# Reading a nanobody's interface with a Solimonas protein

The starting design is a nanobody (VHH) of 112 residues that sits against a helical surface of an aminoglycoside phosphotransferase domain-containing protein from Solimonas. All structures and binding effects here are predictions, not measurements.

Target sequence, possibly a single domain: MLQPADIRREWPRIAAQVAAILQGDEETPEEVYAECRFGRAQLYRSADGFVVLKKYPREDTGRPELLLWLAHGEGGRDLLRQYQPQLIDIARAVGAATLAFRSRRRGFERLLDERWQLRAVEYQLKI

Starting design: EVQLVESGGGLVQAGGSLRLSCVASGITVSKTLMAWYRQPPGNERDWVATILGSWLDYADSVKGRFTVSRDNAKNTLYLQMNSLEPEDTATYYCWDGRGQIWGQGTLVTVSS

The predicted pose of the binder on its target:
């Protein structure tokens, strides 16, 4: 079961894993720490790993959305799949209309149940 | 590679003061999230304080008694501990916000 956790106390345990998830991204581990510390995101942990959730209004609709921002499963466990019922309950409790995640991995859609819908694909050209 | 070397611990009477030092190499302390943790004998490590840029944060149990500062020219982080209590007895560690290696730490013993 996922439990809310204090980023200040958990940081030594998770910081390297956060950095690994963000390798190559513009976001930094320090930003994740700050977002959790100031209440804009929330760290959850279990015996199987951790997730970081972030609630925000969608730009297109203004409706609240809960984003699965970071996830790390011990032994490669898929925490989205393992904890999906609880993540839905959390989304409801915070008033979110949707639960979302983003992935650069191809083929991830084959692991999702039929309730998930692809919303966006983004391409970039570096100048 | 990152190295953090803590020093300044010792035996002190309750009500006394100590200043701990953390000399860093491989990182720039002014540009990195840095933190102090402590591990009391027989207990888990516990968070003491965090510094990032000009932002400072302290555990409630040390607020008003402990002060974090840094000397950027020496790449050194400090923990000034005043009004020490026996409950402050612990091994103290500094830690960068990305490292996985704990140093030896520096032992602070506060006698009553």
């Amino acid at each position: 079961m996922l439990q809310p956790a204090d980023i200040r106390r958990e940081w030594p345990r998770i910081a390297a894993q956060v950095a690994a998830i963000l390798q190559g991204d513009e976001e930094t581990p320090e930003e994740v720490y700050a977002e959790c510390r100031f209440g804009r995101a929330q760290l959850y942990r279990s015996a199987d790993g951790f997730v970081v959730l972030k609630k925000y209004p969608r730009e297109d609709t203004g409706r609240p959305e809960l984003l699965l921002w970071l996830a790390h499963g011990e032994g490669g466990r898929d925490l989205l799949r393992q904890y999906q019922p609880q993540l839905i309950d959390i989304a409801r409790a915070v008033g979110a209309a949707t639960l979302a995640f983003r992935s650069r991995r191809r083929g991830f859609e084959r692991l999702l149940d039929e309730r998930w819908q692809l919303r966006a694909v983004e391409y970039q050209l570096k100048i | 590679e990152v190295q953090l070397v803590e020093s300044g611990g010792g035996l002190v009477q309750a009500g006394g003061s100590l200043r701990l030092s953390c000399v860093a190499s491989g990182i720039t302390v002014s540009k990195t999230l840095m933190a102090w943790y402590r591990q009391p004998p027989g207990n888990e490590r516990d968070w003491v304080a965090t510094i990032l840029g000009s932002w400072l944060d302290y555990a409630d149990s040390v607020k008003g008694r402990f002060t974090v500062s840094r000397d950027n020219a020496k790449n050194t982080l400090y923990l000034q501990m005043n009004s020490l209590e026996p409950e402050d007895t612990a091994t103290y560690y500094c830690w960068d916000g990305r490292g996985q290696i704990w140093g030896q730490g520096t032992l602070v013993t506060v006698s009553s």

Residues are numbered sequentially along each chain, without an antibody numbering scheme. The binder's CDR1 and CDR2 meet target Tyr33, with CDR2 also reaching Arg8, Arg37 and Phe38. CDR3 lies against target Trp11, Pro12, Ala15, Ala16, Pro29 and Glu30, while the framework contacts Arg8, Arg9 and Pro12.

Each design is compared with the baseline, the best design so far. Substitutions are always in the binder.

## The CDR3 loop

Problem: What happens to predicted binding if we go with Gly97Asn?

Solution: It improves. Gly97 offers only a backbone hydrogen bond to target Trp11. Asparagine hydrogen-bonds to both Trp11 and Glu30 and packs against Trp11, which appears to outweigh binder Arg98 losing its contacts with target Pro29 and Glu30. Gly97Asn joins the baseline.

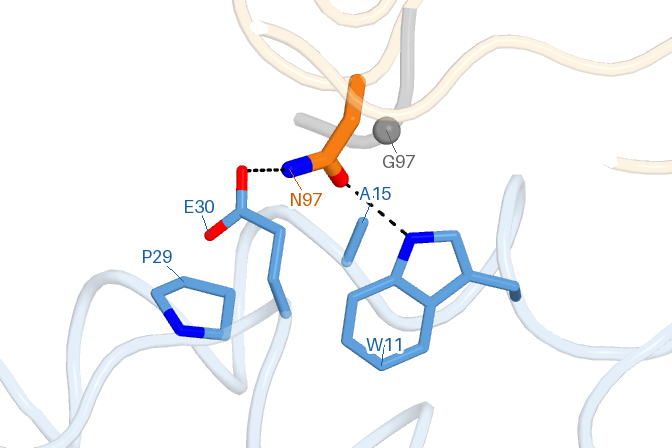
Gly97Asn near target Trp11, Pro29 and Glu30, with the old side chain in gray, the new one in orange and target residues in blue. The close-ups each come from a single predicted structure, whose polar contacts are dashed; the discussion ignores those that don't recur across predictions.

Problem: Classify the Asn97Phe variant as affinity-enhancing, affinity-reducing or neutral in the model.

Solution: Affinity-reducing, as modelled. Phenylalanine packs against target Trp11, Pro29, Glu30 and Tyr33 and has a backbone hydrogen bond to Trp11, but cannot replace asparagine's bond to Glu30. Binder Thr50, Leu52 and Trp95 lose packing, suggesting that the ring crowds its neighbours despite gains elsewhere. Asn97 stays.

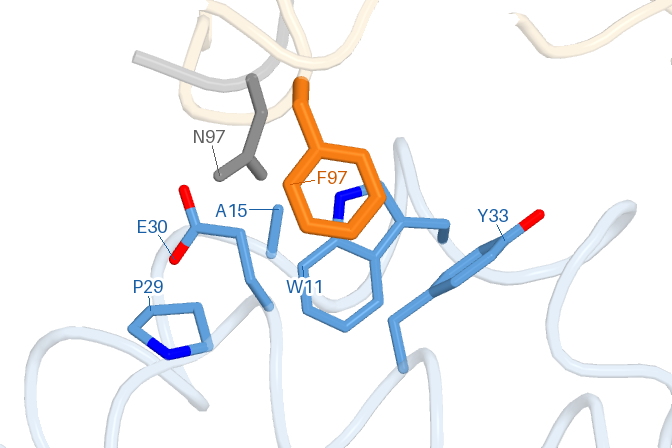
Asn97Phe beside target Trp11, Pro29, Glu30 and Tyr33.

## CDR2 and CDR3 along the target's helices

Problem: Characterise the predicted effect of Asp57Gly, in CDR2, on binding.

Solution: Strongly unfavourable: predicted binding suffers badly. Asp57 forms a salt bridge with target Arg37. Glycine removes that charge, a likely reason why the model can no longer place the binder reliably. Asp57 is kept.

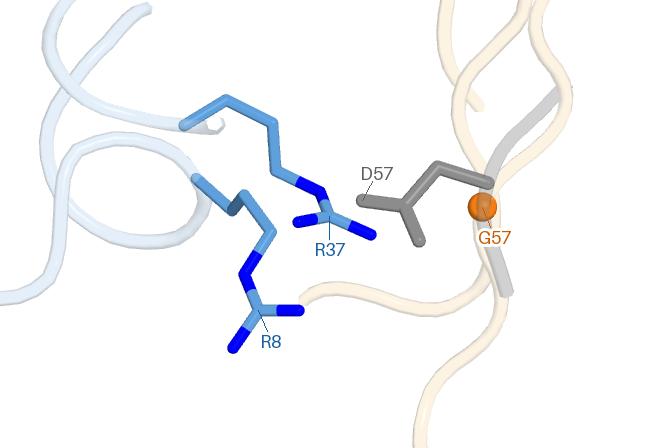
Asp57Gly with target Arg8 and Arg37.

Problem: With Leu52Thr, in CDR2, is the binder predicted to become less sticky toward the target?

Solution: No, it is predicted to be about equally sticky. Leu52 rests against target Glu30, whereas the shorter threonine makes no consistent contact. Binder Leu33 picks up Glu30, perhaps compensating, and Trp55 trades target Arg37 for Ala34. The baseline stands.

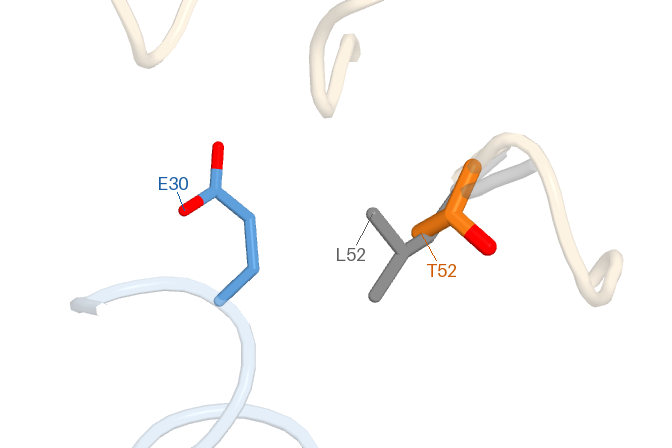
Leu52Thr near target Glu30.

Problem: Verdict on Asn97Leu, in CDR3?

Solution: Predicted to be detrimental. Leucine packs against target Trp11, Pro29 and Glu30, but asparagine's hydrogen bonds to Trp11 and Glu30 disappear. As the side chains are similar in size, polarity seems to matter here. Asn97 remains.

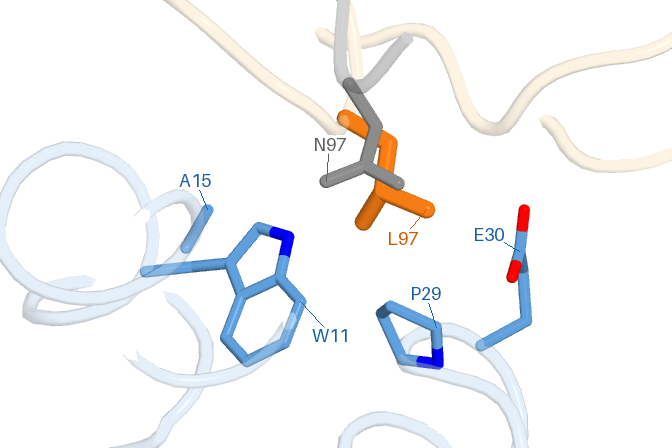
Asn97Leu among target Trp11, Ala15, Pro29 and Glu30.

Problem: Does Asp57Pro tend to improve or spoil predicted binding?

Solution: It spoils predicted binding severely, leaving no trustworthy docked arrangement. Proline cannot supply the salt bridge to target Arg37. It also constrains the backbone, but the similar result with glycine points to the missing charge. The substitution is dropped.

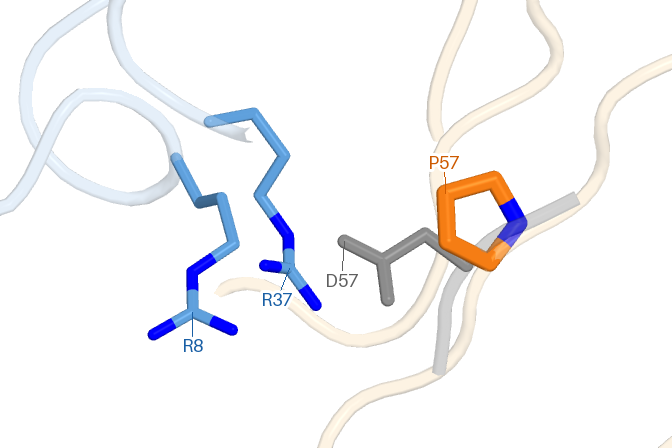
Asp57Pro laid onto the earlier design's pose, with target Arg8 and Arg37.

Problem: What happens to predicted binding if we go with Leu52Ile?

Solution: Very little; the prediction is roughly unchanged. Isoleucine packs against target Tyr33 in place of Glu30, while binder Leu33 reaches Trp11 and Gln100 reaches Ala15. These added contacts bring no clear benefit, and Leu52 stays.

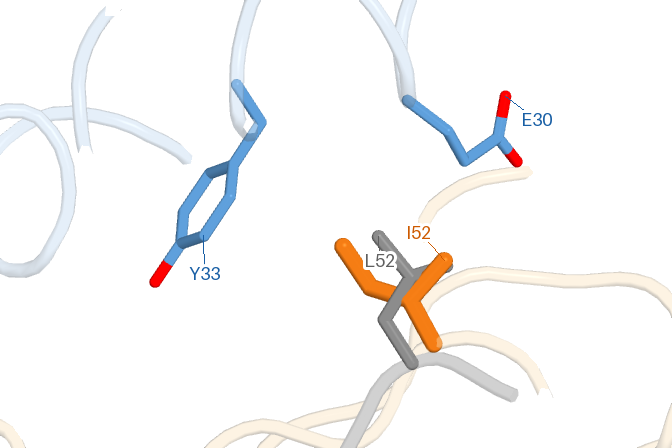
Leu52Ile with target Glu30 and Tyr33.

Problem: Is Thr50Arg, in CDR2, expected to be affinity-enhancing, affinity-reducing or neutral?

Solution: It is expected to reduce affinity sharply. Thr50 hydrogen-bonds to and packs against target Tyr33. With arginine, no dependable binding arrangement emerges, perhaps because the long, charged side chain cannot fit where threonine does. Thr50 is retained.

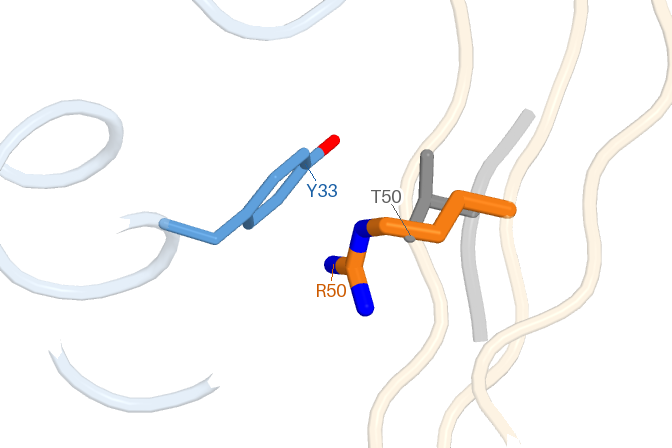
Thr50Arg beside target Tyr33.

Problem: Characterise the modelled effect of Leu52Gln on binding.

Solution: Unfavourable: modelled binding suffers. Glutamine packs against target Glu30 just as leucine does, so the contacts do not explain the decline. The baseline keeps Leu52.

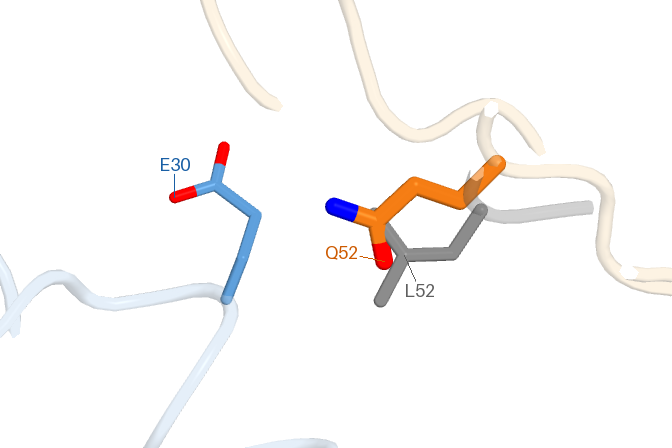
Leu52Gln next to target Glu30.

Problem: With Trp95Ala, in CDR3, is the binder predicted to become less sticky?

Solution: Yes, far less sticky in the prediction, and its placement becomes uncertain. Trp95 covers target Trp11, Pro12 and Ala15. Alanine's methyl group cannot span that nonpolar patch, so the substitution probably removes a hydrophobic anchor. Trp95 stays.

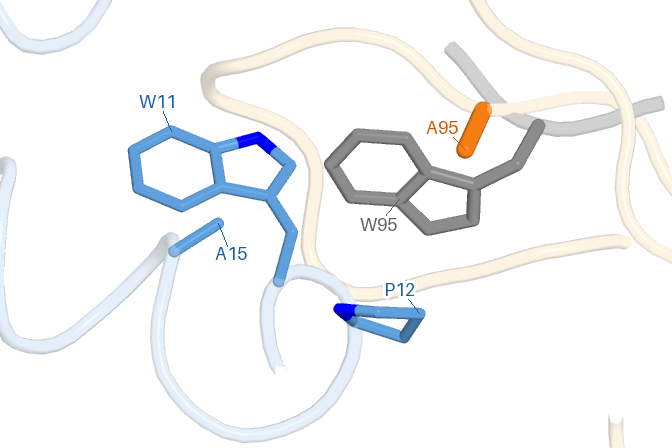
Trp95Ala with target Trp11, Pro12 and Ala15.

## CDR1 and CDR2 around target Tyr33 and Arg37

Problem: Verdict on Leu33Glu, in CDR1?

Solution: Predicted to be about neutral. Leucine packs against target Tyr33; glutamate keeps that contact, adds a hydrogen bond to it and forms a salt bridge with Arg37. The binder shifts, bringing its Glu44 to target Arg13 and its Arg45 to Pro12. However, binder Asp46 loses its salt bridge with Arg9, and Thr50 lets go of Tyr33. Gains and losses apparently cancel, and the baseline is unchanged.

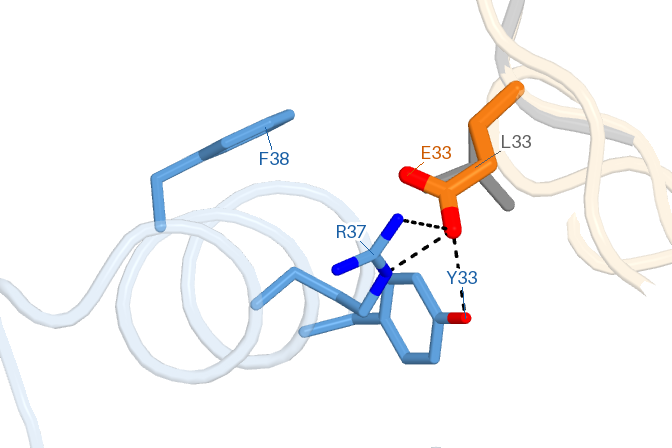
Leu33Glu with target Tyr33, Arg37 and Phe38, the old binder laid onto the new pose.

Problem: Does Asp57Glu tend to improve or spoil predicted binding?

Solution: It improves predicted binding. In the baseline, aspartate pairs with target Arg37. Glutamate carries the same charge on a longer side chain and pairs with both Arg8 and Arg37, so the extra reach probably helps. Binder Arg98 also regains its salt bridge with target Glu30. The baseline becomes Gly97Asn + Asp57Glu.

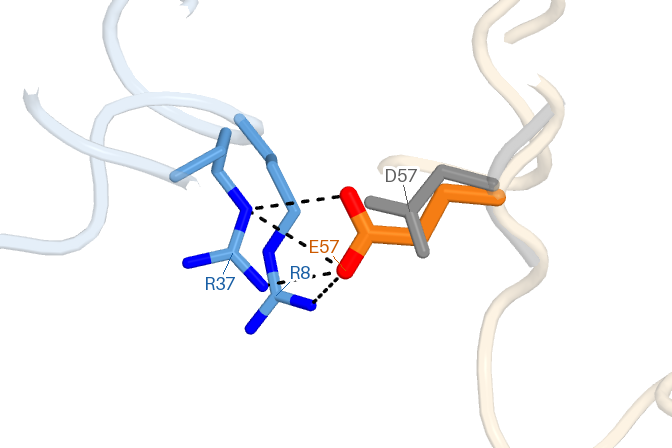
Asp57Glu with target Arg8 and Arg37.

Problem: What happens to predicted binding if we go with Trp55Tyr, in CDR2?

Solution: It stays about the same in the model. Both side chains pack against target Phe38, suggesting that the smaller aromatic ring is enough for this contact. With no clear gain, Trp55 remains.

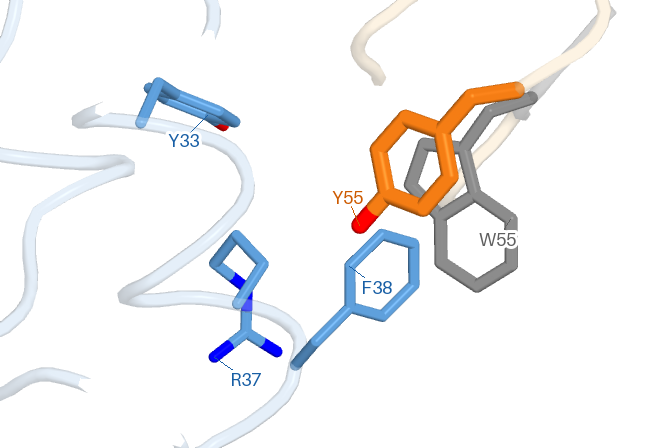
Trp55Tyr near target Tyr33, Arg37 and Phe38.

Problem: Classify Thr50Phe as affinity-enhancing, affinity-reducing or neutral in the model.

Solution: Strongly affinity-reducing, as modelled, with no convincing fit to the target. Phenylalanine lacks the hydroxyl that bonds to target Tyr33 and, like arginine, is much larger than threonine. Crowding is plausible, though neither variant separates size from the lost bond. Thr50 stays.

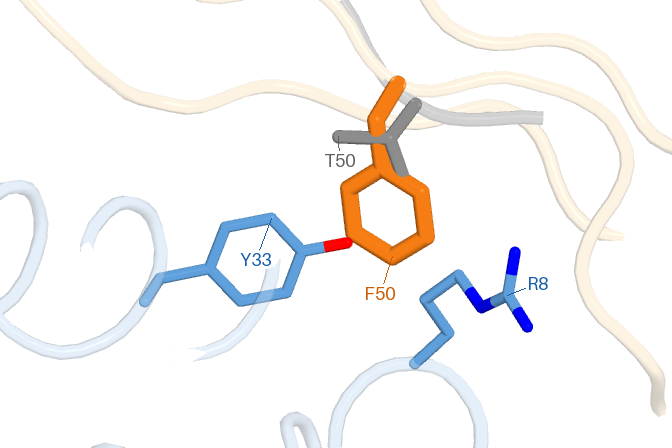
Thr50Phe with target Arg8 and Tyr33.

Problem: Characterise the predicted effect of Leu33Phe on binding.

Solution: Favourable: predicted binding improves. Where leucine touches only target Tyr33, phenylalanine packs against Trp11, Glu30 and Tyr33. This broader coverage seems to outweigh the loss of binder Asn97's hydrogen bond and Arg98's salt bridge to Glu30. The baseline becomes Gly97Asn + Asp57Glu + Leu33Phe.

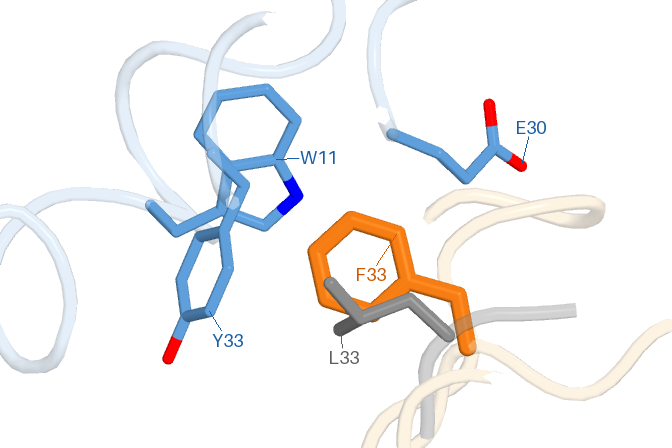
Leu33Phe among target Trp11, Glu30 and Tyr33.

Problem: With Glu57Leu, is the binder predicted to become less sticky?

Solution: Yes, it is predicted to be much less sticky, and the model cannot settle on how it docks. Leucine has no charge to replace glutamate's salt bridges with target Arg8 and Arg37, and bulk alone appears to be no substitute. Glu57 is kept.

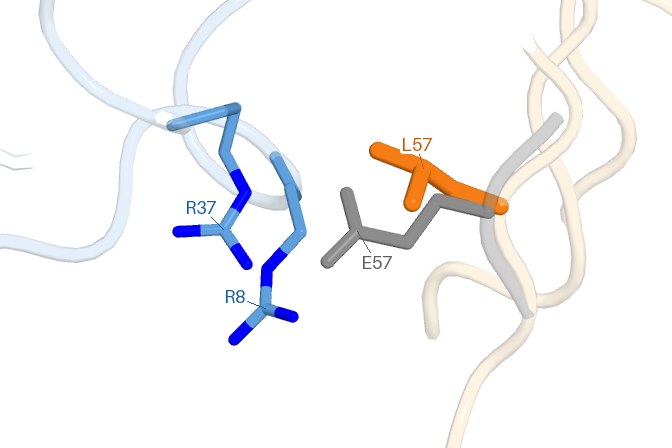
Glu57Leu laid onto the earlier design's pose, with target Arg8 and Arg37.

Problem: Verdict on Leu52Phe?

Solution: Predicted to be highly detrimental. Phenylalanine keeps leucine's packing against target Glu30, and binder Asn97 and Gln100 gain hydrogen bonds to Glu30 and the Ala16 backbone, respectively. Binder Thr50 loses its packing against Tyr33, hinting at crowding, but the contacts do not account for so large a drop. Leu52 remains.

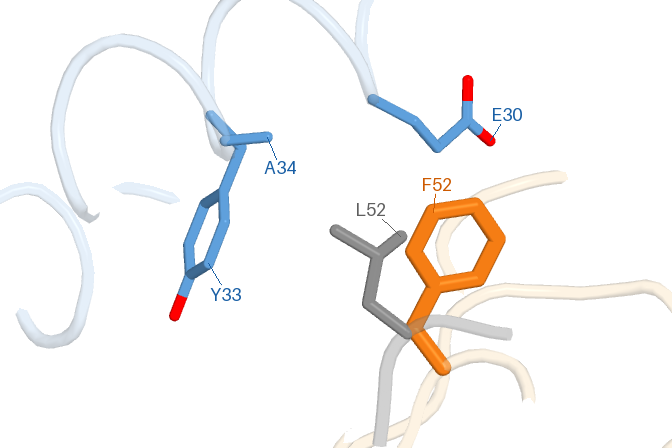
Leu52Phe near target Glu30, Tyr33 and Ala34.

Problem: Does Glu57His tend to improve or spoil predicted binding?

Solution: It spoils predicted binding badly, and no reliable complex is found. Histidine is polar but offers no negative charge to target Arg8 and Arg37, which suggests that these arginines need an acidic partner. The baseline keeps Glu57.

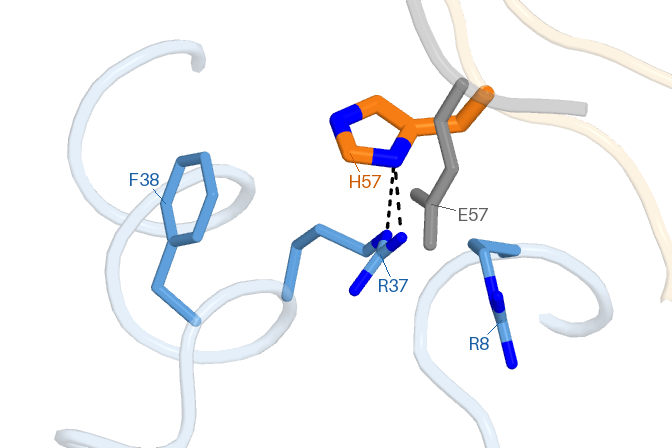
Glu57His with target Arg8, Arg37 and Phe38.

## The whole interface

The best design is Leu33Phe + Asp57Glu + Gly97Asn. It is predicted to bind far better than the starting design, and its interface is modelled with confidence.

Final design: EVQLVESGGGLVQAGGSLRLSCVASGITVSKTFMAWYRQPPGNERDWVATILGSWLEYADSVKGRFTVSRDNAKNTLYLQMNSLEPEDTATYYCWDNRGQIWGQGTLVTVSS

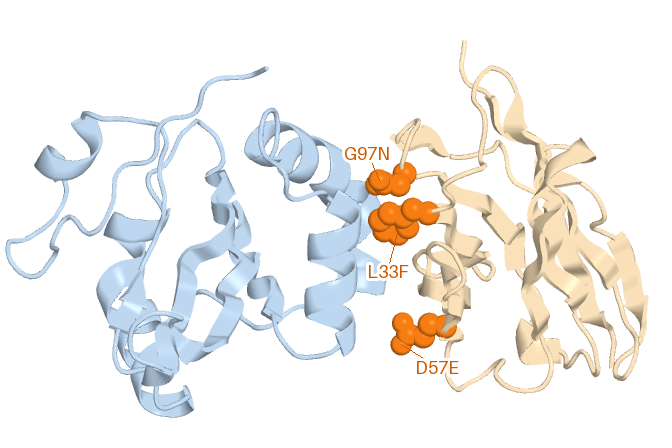
The final complex, with the target in pale blue, the binder in pale orange and the side chains that differ from the start as orange spheres.

The predictions favour an acid at binder position 57, facing target Arg8 and Arg37, with glutamate ahead of aspartate. They favour broad aromatic side chains at 33 and 95: phenylalanine across target Trp11, Glu30 and Tyr33, and tryptophan against Trp11 and Pro12. Compact polar residues suit 50 and 97, with threonine hydrogen-bonding to target Tyr33 and asparagine to Trp11.

Position 55 accepts tryptophan or tyrosine against target Phe38, and 52 tolerates leucine, isoleucine or threonine. Binder Tyr37, Asp46, Trp47 and Trp102 supply framework contacts to target Arg8, Arg9 and Pro12, and Gln100 meets Ala15 and Ala16, but these positions are untested.

The predictions argue most strongly against losing the charge at 57, shrinking Trp95 to alanine, or placing bulky side chains at 50 or phenylalanine at 52. They also disfavour glutamine at 52 and hydrophobic replacements for Asn97.